Student: I'm studying a nanobody aimed at a DL-endopeptidase inhibitor IseA family protein from Pygmaiobacter massiliensis. I have both chains, numbered sequentially from the first residue shown, not by an antibody scheme.
Target sequence: MALAPLGGINSISDDNIPLPNFLNNDQQKLFLAATRLYTGVGGGGHPGYQPDFSVVITQTVGGVTSNYNLDTAFENYAAFEKAIYATFTKAYGKELLSDVGIKEHDGKLYVVDADRGNIGIGFKRVTYEVVSHSEDQIEFIMRGHYQSDVTKPETTTDYPIRMLKETDGWRFDLFASPAFRS
Starting nanobody: QVQLVESGGGLVQAGGSLRLSCAASRRLFRRYTMAWFRQAPGKEREFVAKISWGVGVTTYGDSVKGRFTISRDKGKNTVYLQMDSLKPEDTAVYYCAALRLDFLGDRPEDYDYWGQGTQVTVSS

Co-folded model of the target and the binder:
């Protein structure tokens, strides 16, 4: 069984989603890293994130009290932060790290314990639409196709994605994706 | 379970404004969709607006486009509906709803959790 490697940007495995064919190999690897990080940010528990439910901190933010569990997918918070800035622009990475679902505590990463629902339901397939593609910017839509009931029409949800070429490589400055089936 | 509590309803003159709030009892997951629906007497529940919790992508019903704005404050775990240029036909009970999936459902039956509603009355 080919499992996603644990603890890294390139940890997504056994995902058989169609990758965007308009991206080259390095860009596709970055896309997979972004997908894994996005899935874990603010929600935890997706393949490649490993909460230890026996290690809990509790915090109140904006009047809402929540439990946070130690995430062992990364060696420490600094390793997670490094993965974020290797994948996303500095500005977008700061925004993602400010998510209330993520906490640094004693140098370690904690992720909120949330109702994740039935992630594998309602998402049938993915298609892509290129909005623009230049030497230094690629903008596209990841279109999720949903059917909540076999007797009803499929519906779609558009997830906007943009990547920019920086001096030392590509970075996403806008990223969203649906949950991928595991 | 997530409990949703609406507030901010009331009586307002035509042309006026109101801001509705919907507070969630538990930290909302990044992949939730939050929505407002409304129901006037004798009518079916009508889609008003929705927002993806994590990304902030918004969609509006045709009758409110350009007049209403949906937004959220992730820290306060609250979604808002700013209603401007109100008309008598906006009179309804407004409901907050949550879908545990990042999904573009416009129908009431697509949503998992519902608030109790808050009355908005627009006088002519």
């Amino acid at each position: 069984m080919a499992l996603a490697p644990l603890g890294g940007i390139n940890s997504i495995s056994d995902d058989n989603i169609p990758l965007p064919n308009f991206l080259n190999n390095d860009q596709q690897k970055l896309f997979l890293a972004a997908t894994r990080l996005y899935t874990g940010v603010g929600g935890g528990g997706h393949p490649g994130y490993q909460p230890d439910f026996s290690v809990v901190i509790t915090q109140t933010v904006g009047g809402v009290t929540s439990n946070y569990n130690l995430d062992t997918a990364f060696e420490n918070y600094a390793a997670f932060e490094k993965a974020i800035y290797a994948t996303f622009t500095k500005a977008y990475g700061k925004e993602l790290l400010s998510d209330v679902g993520i906490k640094e505590h004693d140098g370690k990463l904690y992720v909120v314990d949330a109702d994740r629902g039935n992630i594998g339901i309602g998402f049938k397939r993915v298609t892509y639409e290129v909005v623009s593609h230049s030497e230094d910017q690629i903008e596209f839509i990841m279109r999720g196709h949903y059917q909540s009931d076999v007797t009803k029409p499929e519906t779609t949800t558009d997830y906007p994605i943009r990547m920019l070429k920086e001096t030392d490589g590509w970075r996403f400055d806008l990223f969203a994706s649906p949950a991928f089936r595991s | 379970q997530v409990q949703l509590v609406e507030s901010g309803g009331g009586l307002v003159q035509a042309g006026g404004s109101l801001r509705l709030s919907c507070a969630a009892s538990r930290r909302l997951f990044r992949r939730y969709t939050m929505a407002w629906f409304r129901q006037a007497p004798g009518k079916e529940r009508e889609f008003v607006a929705k927002i993806s919790w994590g990304v902030g992508v918004t969609t509006y019903g045709d009758s409110v486009k350009g007049r209403f704005t949906i937004s959220r404050d992730k820290g306060k775990n609250t979604v808002y509906l700013q209603m401007d240029s109100l008309k008598p036909e906006d009179t309804a009970v407004y409901y907050c709803a949550a879908l545990r999936l990042d999904f573009l459902g416009d129908r009431p039956e697509d949503y998992d959790y519902w608030g109790q509603g808050t009355q908005v009355t627009v006088s002519s």
How does this design sit on its target?

Tutor: Nothing here has been measured in a lab: the structures are computed, and each effect is judged by how a structure prediction model scores the interface. In that model, CDR1 does much of the work. Binder Arg27 hydrogen-bonds to the backbone of target Val61 and lies against Val64 and Val100. Phe29 rests on target Gly42, Gly43, Ala114 and Arg116, while Arg30 meets Tyr38 and Arg31 meets Ala179. Val55 in CDR2 touches Ala176. Two salt bridges help: framework Lys74 with target Asp99, and CDR3 Arg100 with target Asp115. Arg107, also in CDR3, sits near target Lys152, which carries the same charge. This design is our first baseline.

Student: Step one makes two changes, tyrosine 32 to asparagine in CDR1 and phenylalanine 103 to arginine in CDR3. What do they do?

Tutor: In the baseline, Tyr32 lightly meets target Asp115 and Phe103 lightly meets Thr157. With both replaced, the modelled interface deteriorates badly, so the baseline stays. The model no longer settles on a placement, so there are no new contacts to read. Both changes give up an aromatic ring, which may be the cost, but the pair can't be separated.

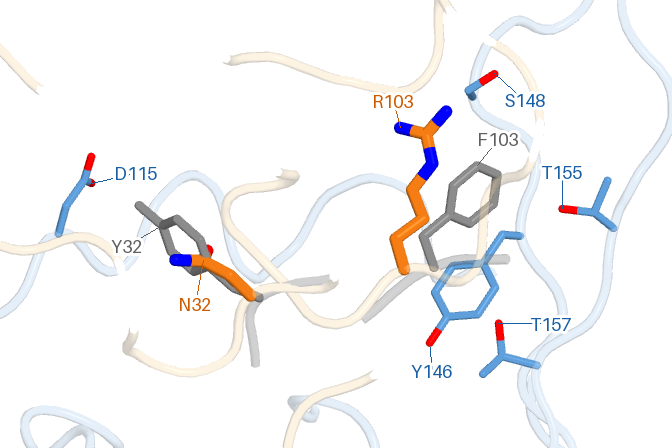
Tyrosine 32 to asparagine and phenylalanine 103 to arginine, laid onto the earlier design's pose, with old side chains gray, new ones orange and target residues such as Asp115, Tyr146 and Thr157 blue. Throughout, dashed lines are the polar contacts of just the one model drawn; the text goes by what most predictions agree on, which may be fewer bonds.

Student: Next, in CDR3, aspartate 102 to proline and aspartate 110 to glutamate. Does the loop accept them?

Tutor: Asp102 has a slight contact with target Tyr159, and Asp110 has no lasting one. The modelled interaction gets much weaker, and the baseline is kept. Again no reliable placement emerges. Proline restricts a loop's backbone, which may contribute, though the glutamate came along too.

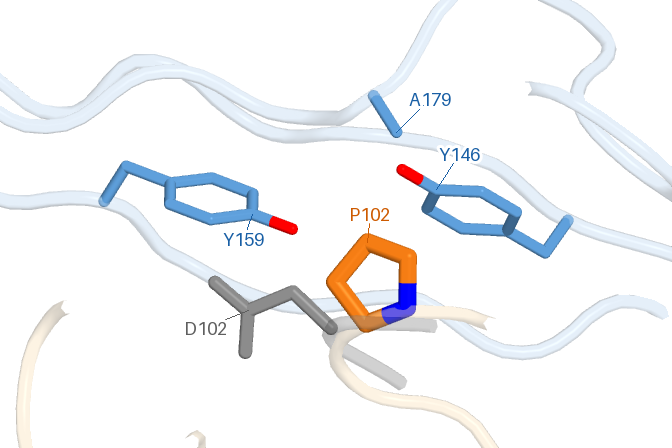
Aspartate 102 to proline, near target Tyr146, Tyr159 and Ala179.

Student: Now arginine 27 to lysine in CDR1, with tyrosine 113 to asparagine in CDR3. The first keeps its positive charge, so what happens?

Tutor: Arg27 holds the backbone of Val61 and lies against Val64 and Val100; Tyr113 only grazes Asp115. The modelled interface deteriorates, less drastically than in the first two steps, and the baseline stands. The new contacts can't be read with confidence. Lysine lacks arginine's broad, flat end group, a possible reason, but the lost tyrosine may matter as well.

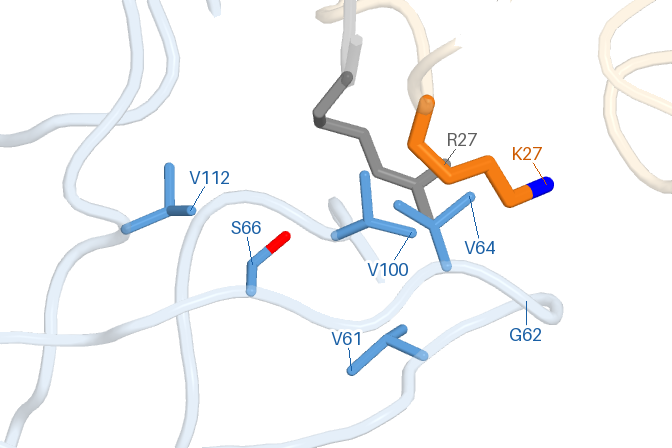
Arginine 27 to lysine, near target Val61, Val64, Val100 and Val112.

Student: The fourth step has a single change, aspartate 102 to leucine. How does it fare?

Tutor: The old aspartate still has only that slight touch on Tyr159. Even so, the modelled interaction gets much weaker, and Asp102 stays in the baseline. With one change, the effect belongs to this position. The model offers no dependable new pose, and so faint a contact doesn't explain so large a loss. All we can say is that a charged side chain has become a greasy one.

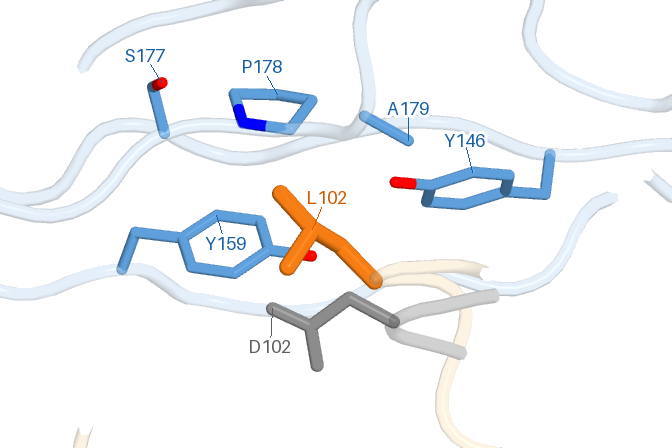
Aspartate 102 to leucine, near target Tyr146, Tyr159 and Ala179.

Student: What about arginine 27 to asparagine together with arginine 100 to aspartate?

Tutor: Arg27 has its contacts with Val61, Val64 and Val100, and Arg100 forms the salt bridge with target Asp115. The modelled interface deteriorates sharply, so neither change is kept. No trustworthy pose remains. An aspartate at 100 would set negative against negative at Asp115, a likely part of the trouble, though Arg27 was lost at the same time.

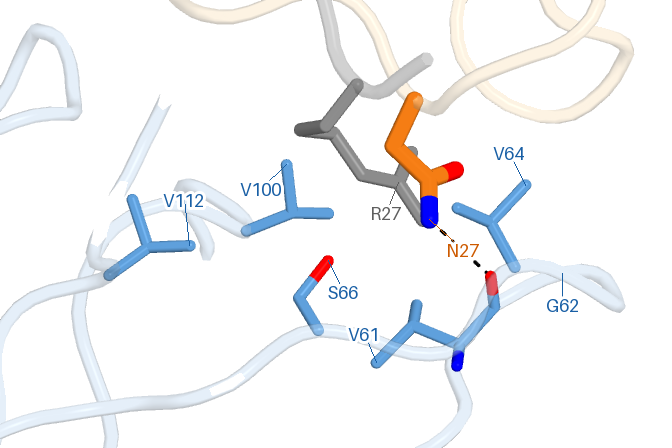
Arginine 27 to asparagine, near target Val61, Val64, Val100 and Val112.

Student: Step six pairs arginine 31 to histidine in CDR1 with leucine 101 to tryptophan in CDR3. Where does that leave us?

Tutor: Arg31 leans on target Ala179, and Leu101 lightly meets Ile119 and Ile121. The modelled interaction holds about level, so the baseline is unchanged. His31 now rests on Tyr38 and Thr39, and Trp101 on Gly120, Ile121 and Tyr146. Tyr32 also gains a hydrogen bond to the backbone of Asp115, and Arg100 reaches Gly117. The contacts don't explain why these additions bring no predicted gain.

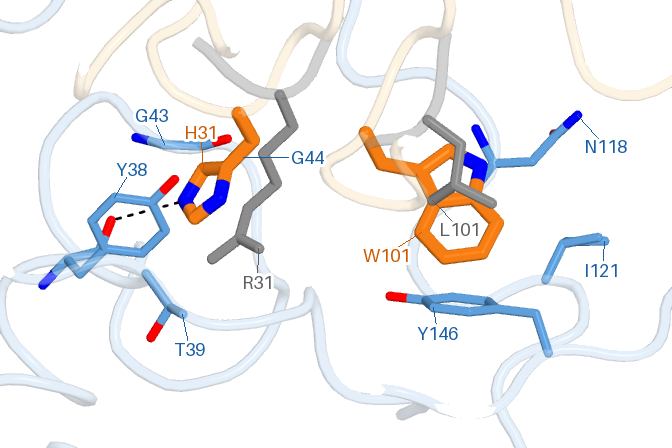
Arginine 31 to histidine and leucine 101 to tryptophan, near target Tyr38, Thr39, Ile121 and Tyr146.

Student: Then arginine 27 to tyrosine and arginine 100 to serine. Can the design spare both arginines?

Tutor: They supply the Val61 hydrogen bond and the Asp115 salt bridge. Without them the modelled interface stays much the same, and the baseline is retained. Tyr27 hydrogen-bonds to Asp99 and lies against Val100, Gly101, Val112 and Ala114. Ser100 hydrogen-bonds to the backbone of Arg116 and Asn118. Binder Glu109 gains a salt bridge with target Lys152, while Lys74 loses its own with Asp99. The new polar contacts probably offset the lost ones.

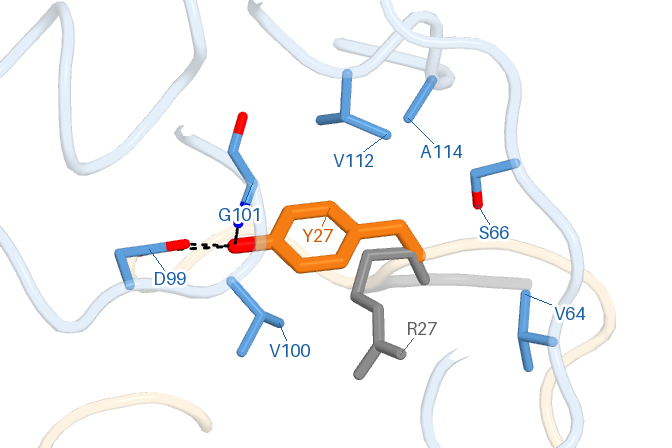
Arginine 27 to tyrosine, near target Val64, Asp99, Val100 and Val112.

Student: Two more CDR1 changes: arginine 27 to leucine and arginine 31 to isoleucine. What does the model say?

Tutor: Arg27 touches Val61, Val64 and Val100, and Arg31 touches Ala179. The modelled interaction gets weaker, and both arginines stay. The model commits to no new contacts. Leucine's side chain can't hydrogen-bond as Arg27's does, which may count, but isoleucine 31 can't be ruled out as a cause.

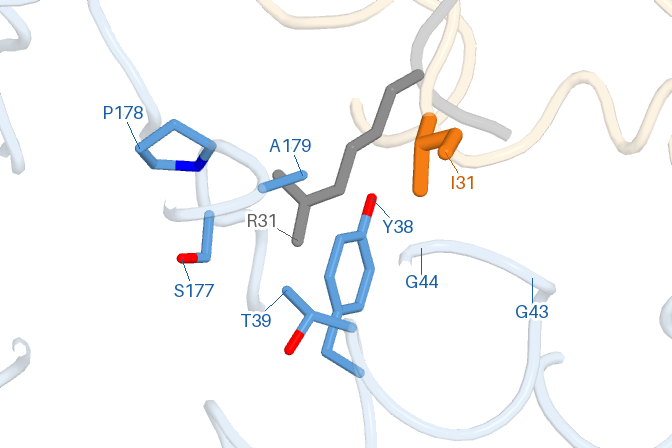
Arginine 31 to isoleucine, near target Tyr38, Thr39 and Ala179.

Student: Step nine is another single change, leucine 104 to tyrosine in CDR3. Does it matter?

Tutor: Leu104 only brushes target Thr157. With tyrosine there, the modelled interface improves, and Tyr104 joins the baseline. The new side chain rests against Thr155. A larger aromatic ring can probably cover more of this surface, and here the gain belongs to one change.

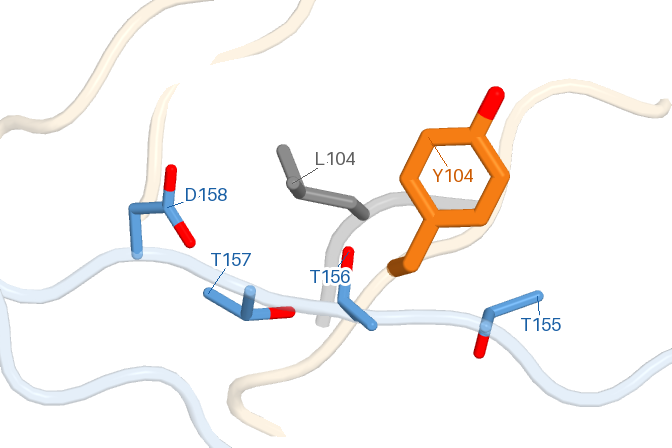
Leucine 104 to tyrosine, near target Thr155, Thr157 and Asp158.

Student: From that new baseline, arginine 27 to lysine and phenylalanine 29 to tyrosine. What is at stake?

Tutor: Arg27 keeps its earlier contacts and now also meets Ala114. Phe29 lies against Gly42, Asp99, Gly101, Val112 and Arg116. Both residues pair with Asp115 backbone to backbone. The modelled interaction gets much weaker, so the baseline stays, and the new pose is unclear. Lysine 27 has now accompanied two declines, which fits a need for arginine's broader end group, but each time it had a partner.

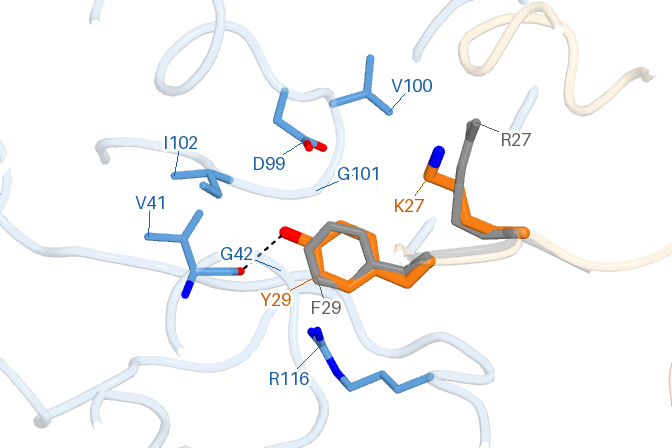
Phenylalanine 29 to tyrosine and arginine 27 to lysine, near target Gly42, Asp99, Val100 and Arg116.

Student: Now phenylalanine 29 to methionine and leucine 101 to valine. Is that a gentler pair?

Tutor: Phe29 has the contacts just described, and Leu101 sits on Ile121. The modelled interface is essentially unchanged, so neither change is adopted. Met29 meets Gly43, Val112 and Ala114, and Val101 stays on Ile121. Arg26 and Tyr113 gain hydrogen bonds, to the backbone of Asp113 and to Asp115, while Arg27 loses its backbone pairing with Asp115. Both positions remain nonpolar, which may be why little moves.

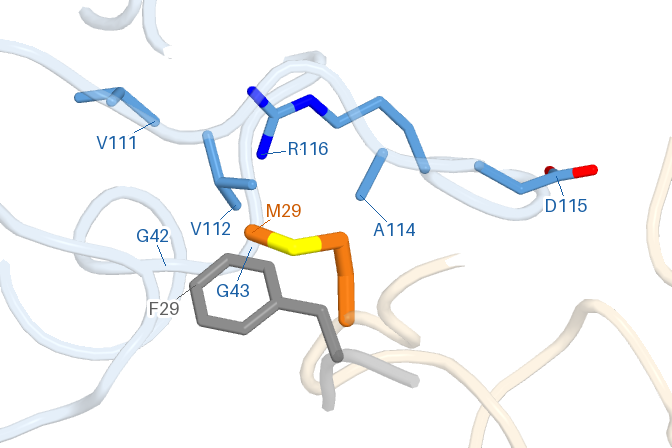
Phenylalanine 29 to methionine, near target Gly43, Val112, Ala114 and Asp115.

Student: Step twelve goes smaller at one site and larger at another: phenylalanine 29 to glycine, and glycine 54 to valine in CDR2. Which way does it go?

Tutor: Phe29 has its broad packing and its backbone bond to Asp115; Gly54 has no lasting contact. The modelled interaction gets stronger, and both changes enter the baseline. Gly29 keeps the backbone bond but loses the packing. Val54 now meets Tyr38 and Gly42, and Asp102 gains a hydrogen bond to the backbone of Ala179. Valine offers a nonpolar surface where glycine had none, a plausible help, though the two changes aren't separated.

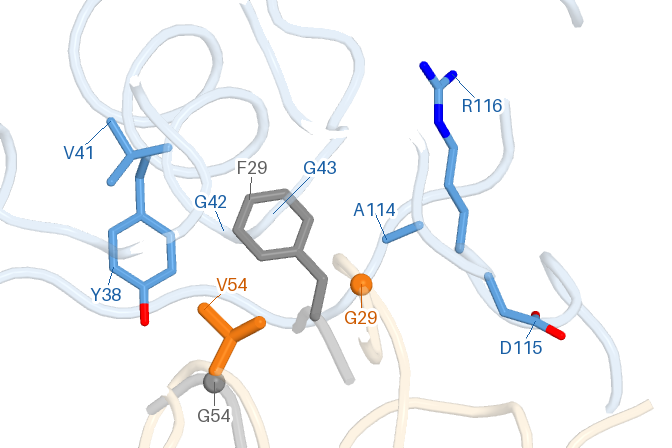
Phenylalanine 29 to glycine and glycine 54 to valine, near target Tyr38, Gly42 and Asp115.

Student: Next come arginine 30 to phenylalanine and tyrosine 104 to aspartate. What do they replace?

Tutor: Arg30 bonds through its backbone to Gly43 and lies against Arg116, a like charge. Tyr104 covers Tyr146, Gln147 and Ser148 and hydrogen-bonds to Ser148. The modelled interface holds steady, so the baseline keeps both residues. Phe30 spreads over Tyr38, Thr39, Gly42, Ser177, Pro178 and Ala179, while Asp104 keeps only a hydrogen bond to Ser148. The ring's gain at 30 may balance the ring's loss at 104.

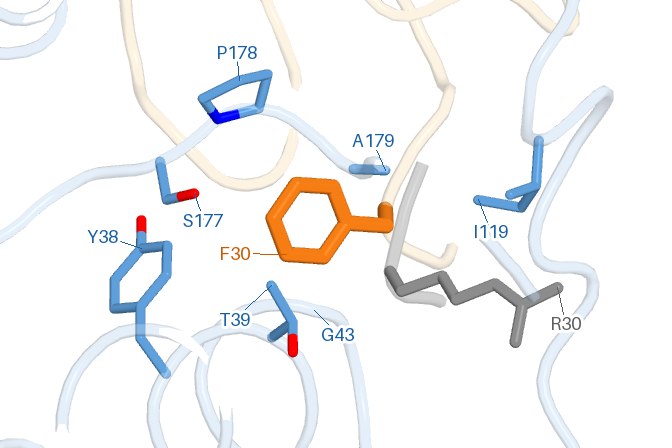
Arginine 30 to phenylalanine, near target Tyr38, Thr39, Pro178 and Ala179.

Student: Arginine 30 changes again, this time to asparagine, along with valine 57 to isoleucine in CDR2. And now?

Tutor: Arg30 still faces Arg116, and Val57 lightly meets Asp158 and Pro160. The modelled interaction gets stronger, and Asn30 and Ile57 are carried forward. Asn30 hydrogen-bonds to the backbone of Thr39, and Ile57 settles on Thr157 and Tyr159. Removing a positive charge from beside Arg116 may help, but the larger isoleucine could share the credit.

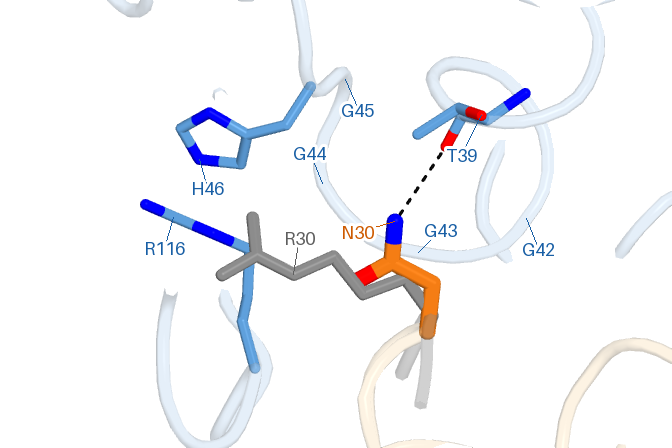
Arginine 30 to asparagine, near target Thr39, Gly43 and Arg116.

Student: What follows from leucine 28 to tyrosine and glycine 29 to serine?

Tutor: Leu28 lightly meets Ala114 and Asp115, and Gly29 has its backbone bond to Asp115. The modelled interface deteriorates severely, and the baseline is left alone. The placement is lost, so contacts don't explain the fall. Size at 29 is a poor explanation by itself, since phenylalanine and methionine both fitted there in earlier designs.

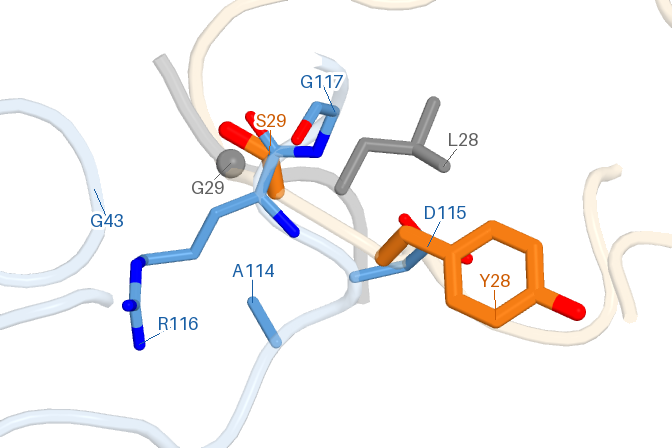
Leucine 28 to tyrosine and glycine 29 to serine, laid onto the earlier design's pose, near target Ala114, Asp115 and Arg116.

Student: Step sixteen removes two arginines: arginine 31 to glycine and arginine 107 to glutamate. Aren't both busy?

Tutor: They are. Arg31 pairs with Arg116 backbone to backbone, lies on Gly117 and Ile119, and hydrogen-bonds to the backbone of Asn118 and Phe180. Arg107 has a salt bridge with Asp149 and a hydrogen bond to the backbone of Ser148. Yet the modelled interface improves, and both changes join the baseline. Gly31 makes only light contacts and Glu107 no lasting one. Asn30 gains a backbone bond with Gly117 and touches Ala179, but Arg100 loses its salt bridge with Asp115. On balance, the contacts don't account for the gain.

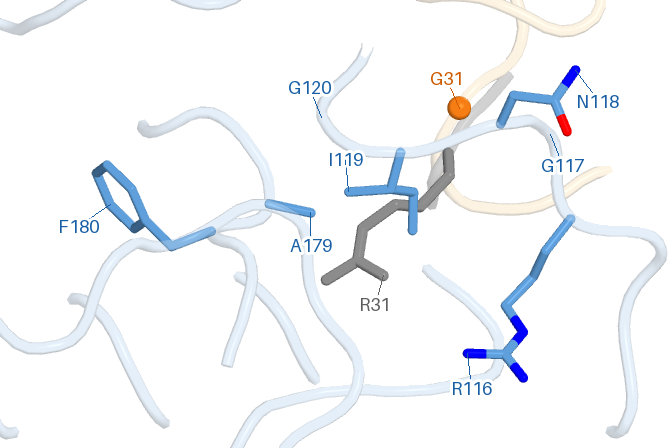
Arginine 31 to glycine, near target Arg116, Gly117, Ile119 and Phe180.

Student: Now tyrosine 32 to aspartate, and valine 54 back to glycine. What changes at the surface?

Tutor: Tyr32 hydrogen-bonds to Asp115 and lies over Asp115, Arg116 and Gly117, while Val54 sits on Gly42. The modelled interaction gets far weaker, so both residues stay. The whole pose shifts: Asp32 finds no lasting contact, Gly54 only grazes Tyr38, and Arg27 and Gly29 lose their backbone bonds to Asp115. A negative side chain near Asp115 is probably unwelcome, though the loss of valine is mixed in.

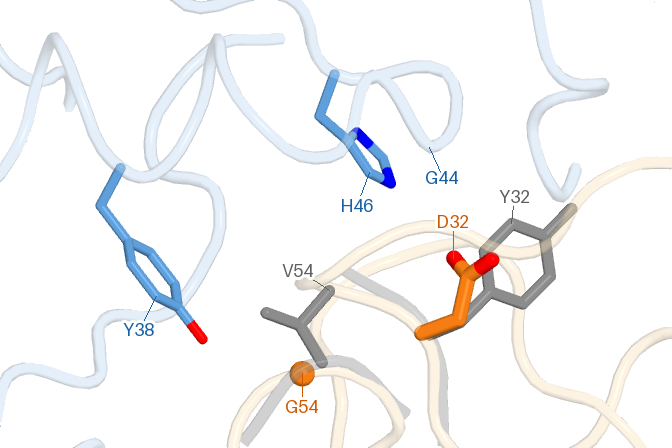
Tyrosine 32 to aspartate and valine 54 to glycine, with the old binder laid onto the new pose, near target Tyr38, Gly44 and His46.

Student: And valine 55 to methionine in CDR2, with tyrosine 104 to aspartate?

Tutor: Val55 rests on Tyr159, and Tyr104 on Ser148. The modelled interface deteriorates, and the baseline stays put. Met55 reaches Tyr38, Tyr159 and Ser177, and Asp104 hydrogen-bonds to Ser148, but Asn30 loses Ala179 and Leu101 loses Asn118. Losing the aromatic ring at 104 may outweigh methionine's wider reach, though the pair isn't separated.

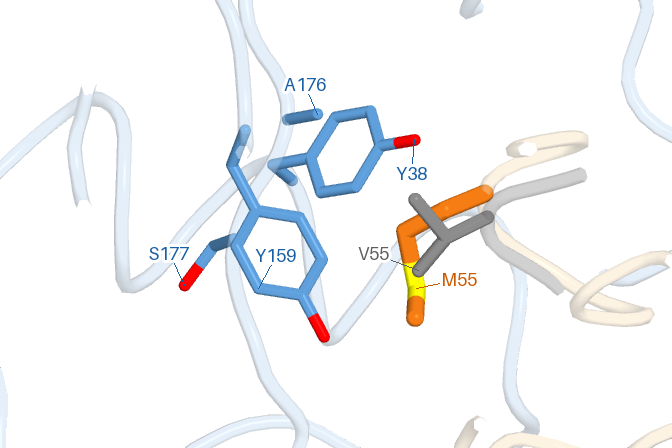
Valine 55 to methionine, near target Tyr38, Tyr159 and Ala176.

Student: So which design ends up as the overall best?

Tutor: The one from step sixteen, which carries Gly29, Asn30, Gly31, Val54, Ile57, Tyr104 and Glu107. Its modelled interface is far better than the starting design's.
Final nanobody: QVQLVESGGGLVQAGGSLRLSCAASRRLGNGYTMAWFRQAPGKEREFVAKISWVVGITTYGDSVKGRFTISRDKGKNTVYLQMDSLKPEDTAVYYCAALRLDFYGDEPEDYDYWGQGTQVTVSS

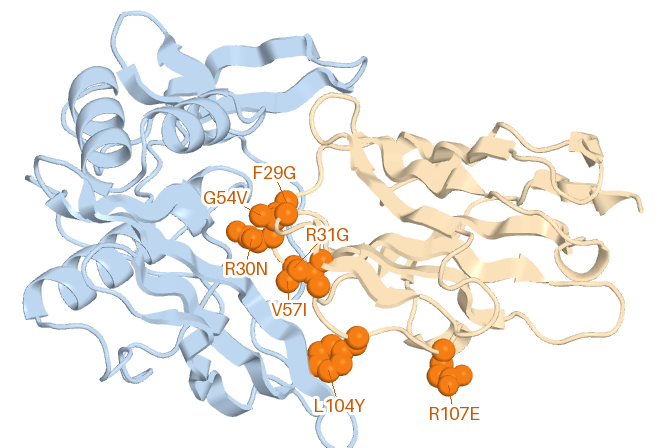
The whole final complex, with the target pale blue, the binder pale orange, and the side chains that differ from the start as orange spheres.

Student: What does this target want from a binder, then?

Tutor: The predictions favor a CDR1 that stays close to target Asp115. Arginine suits position 27, where it reaches the backbone of Val61 and lies against Val64 and Val100. Lysine, asparagine and leucine all came with declines, and tyrosine held level, always alongside another change. Tyrosine suits 32; asparagine and aspartate there both came with large losses. Glycine at 29 keeps the backbone bond to Asp115, asparagine suits 30, and glycine is accepted at 31, though each arrived with a partner.

In CDR2, the predictions favor modest nonpolar side chains: valine at 54 and 55, facing Gly42 and Tyr159, and isoleucine at 57, on Thr157 and Tyr159. In CDR3, the clearest evidence comes from the single changes: keep aspartate at 102 rather than leucine, and prefer tyrosine to leucine at 104. Arginine at 100 is a sound choice, although serine held level beside tyrosine 27. Position 101 seems tolerant, since tryptophan and valine both came with little change.

What to avoid is new negative charge facing Asp115, as at 32 or 100, and proline or leucine at 102. More contacts don't guarantee a better prediction, either: step sixteen gives up several and still comes out ahead. Where changes came in pairs, treat the lesson as provisional until each is tried alone. Whether any of these designs really binds is still unknown.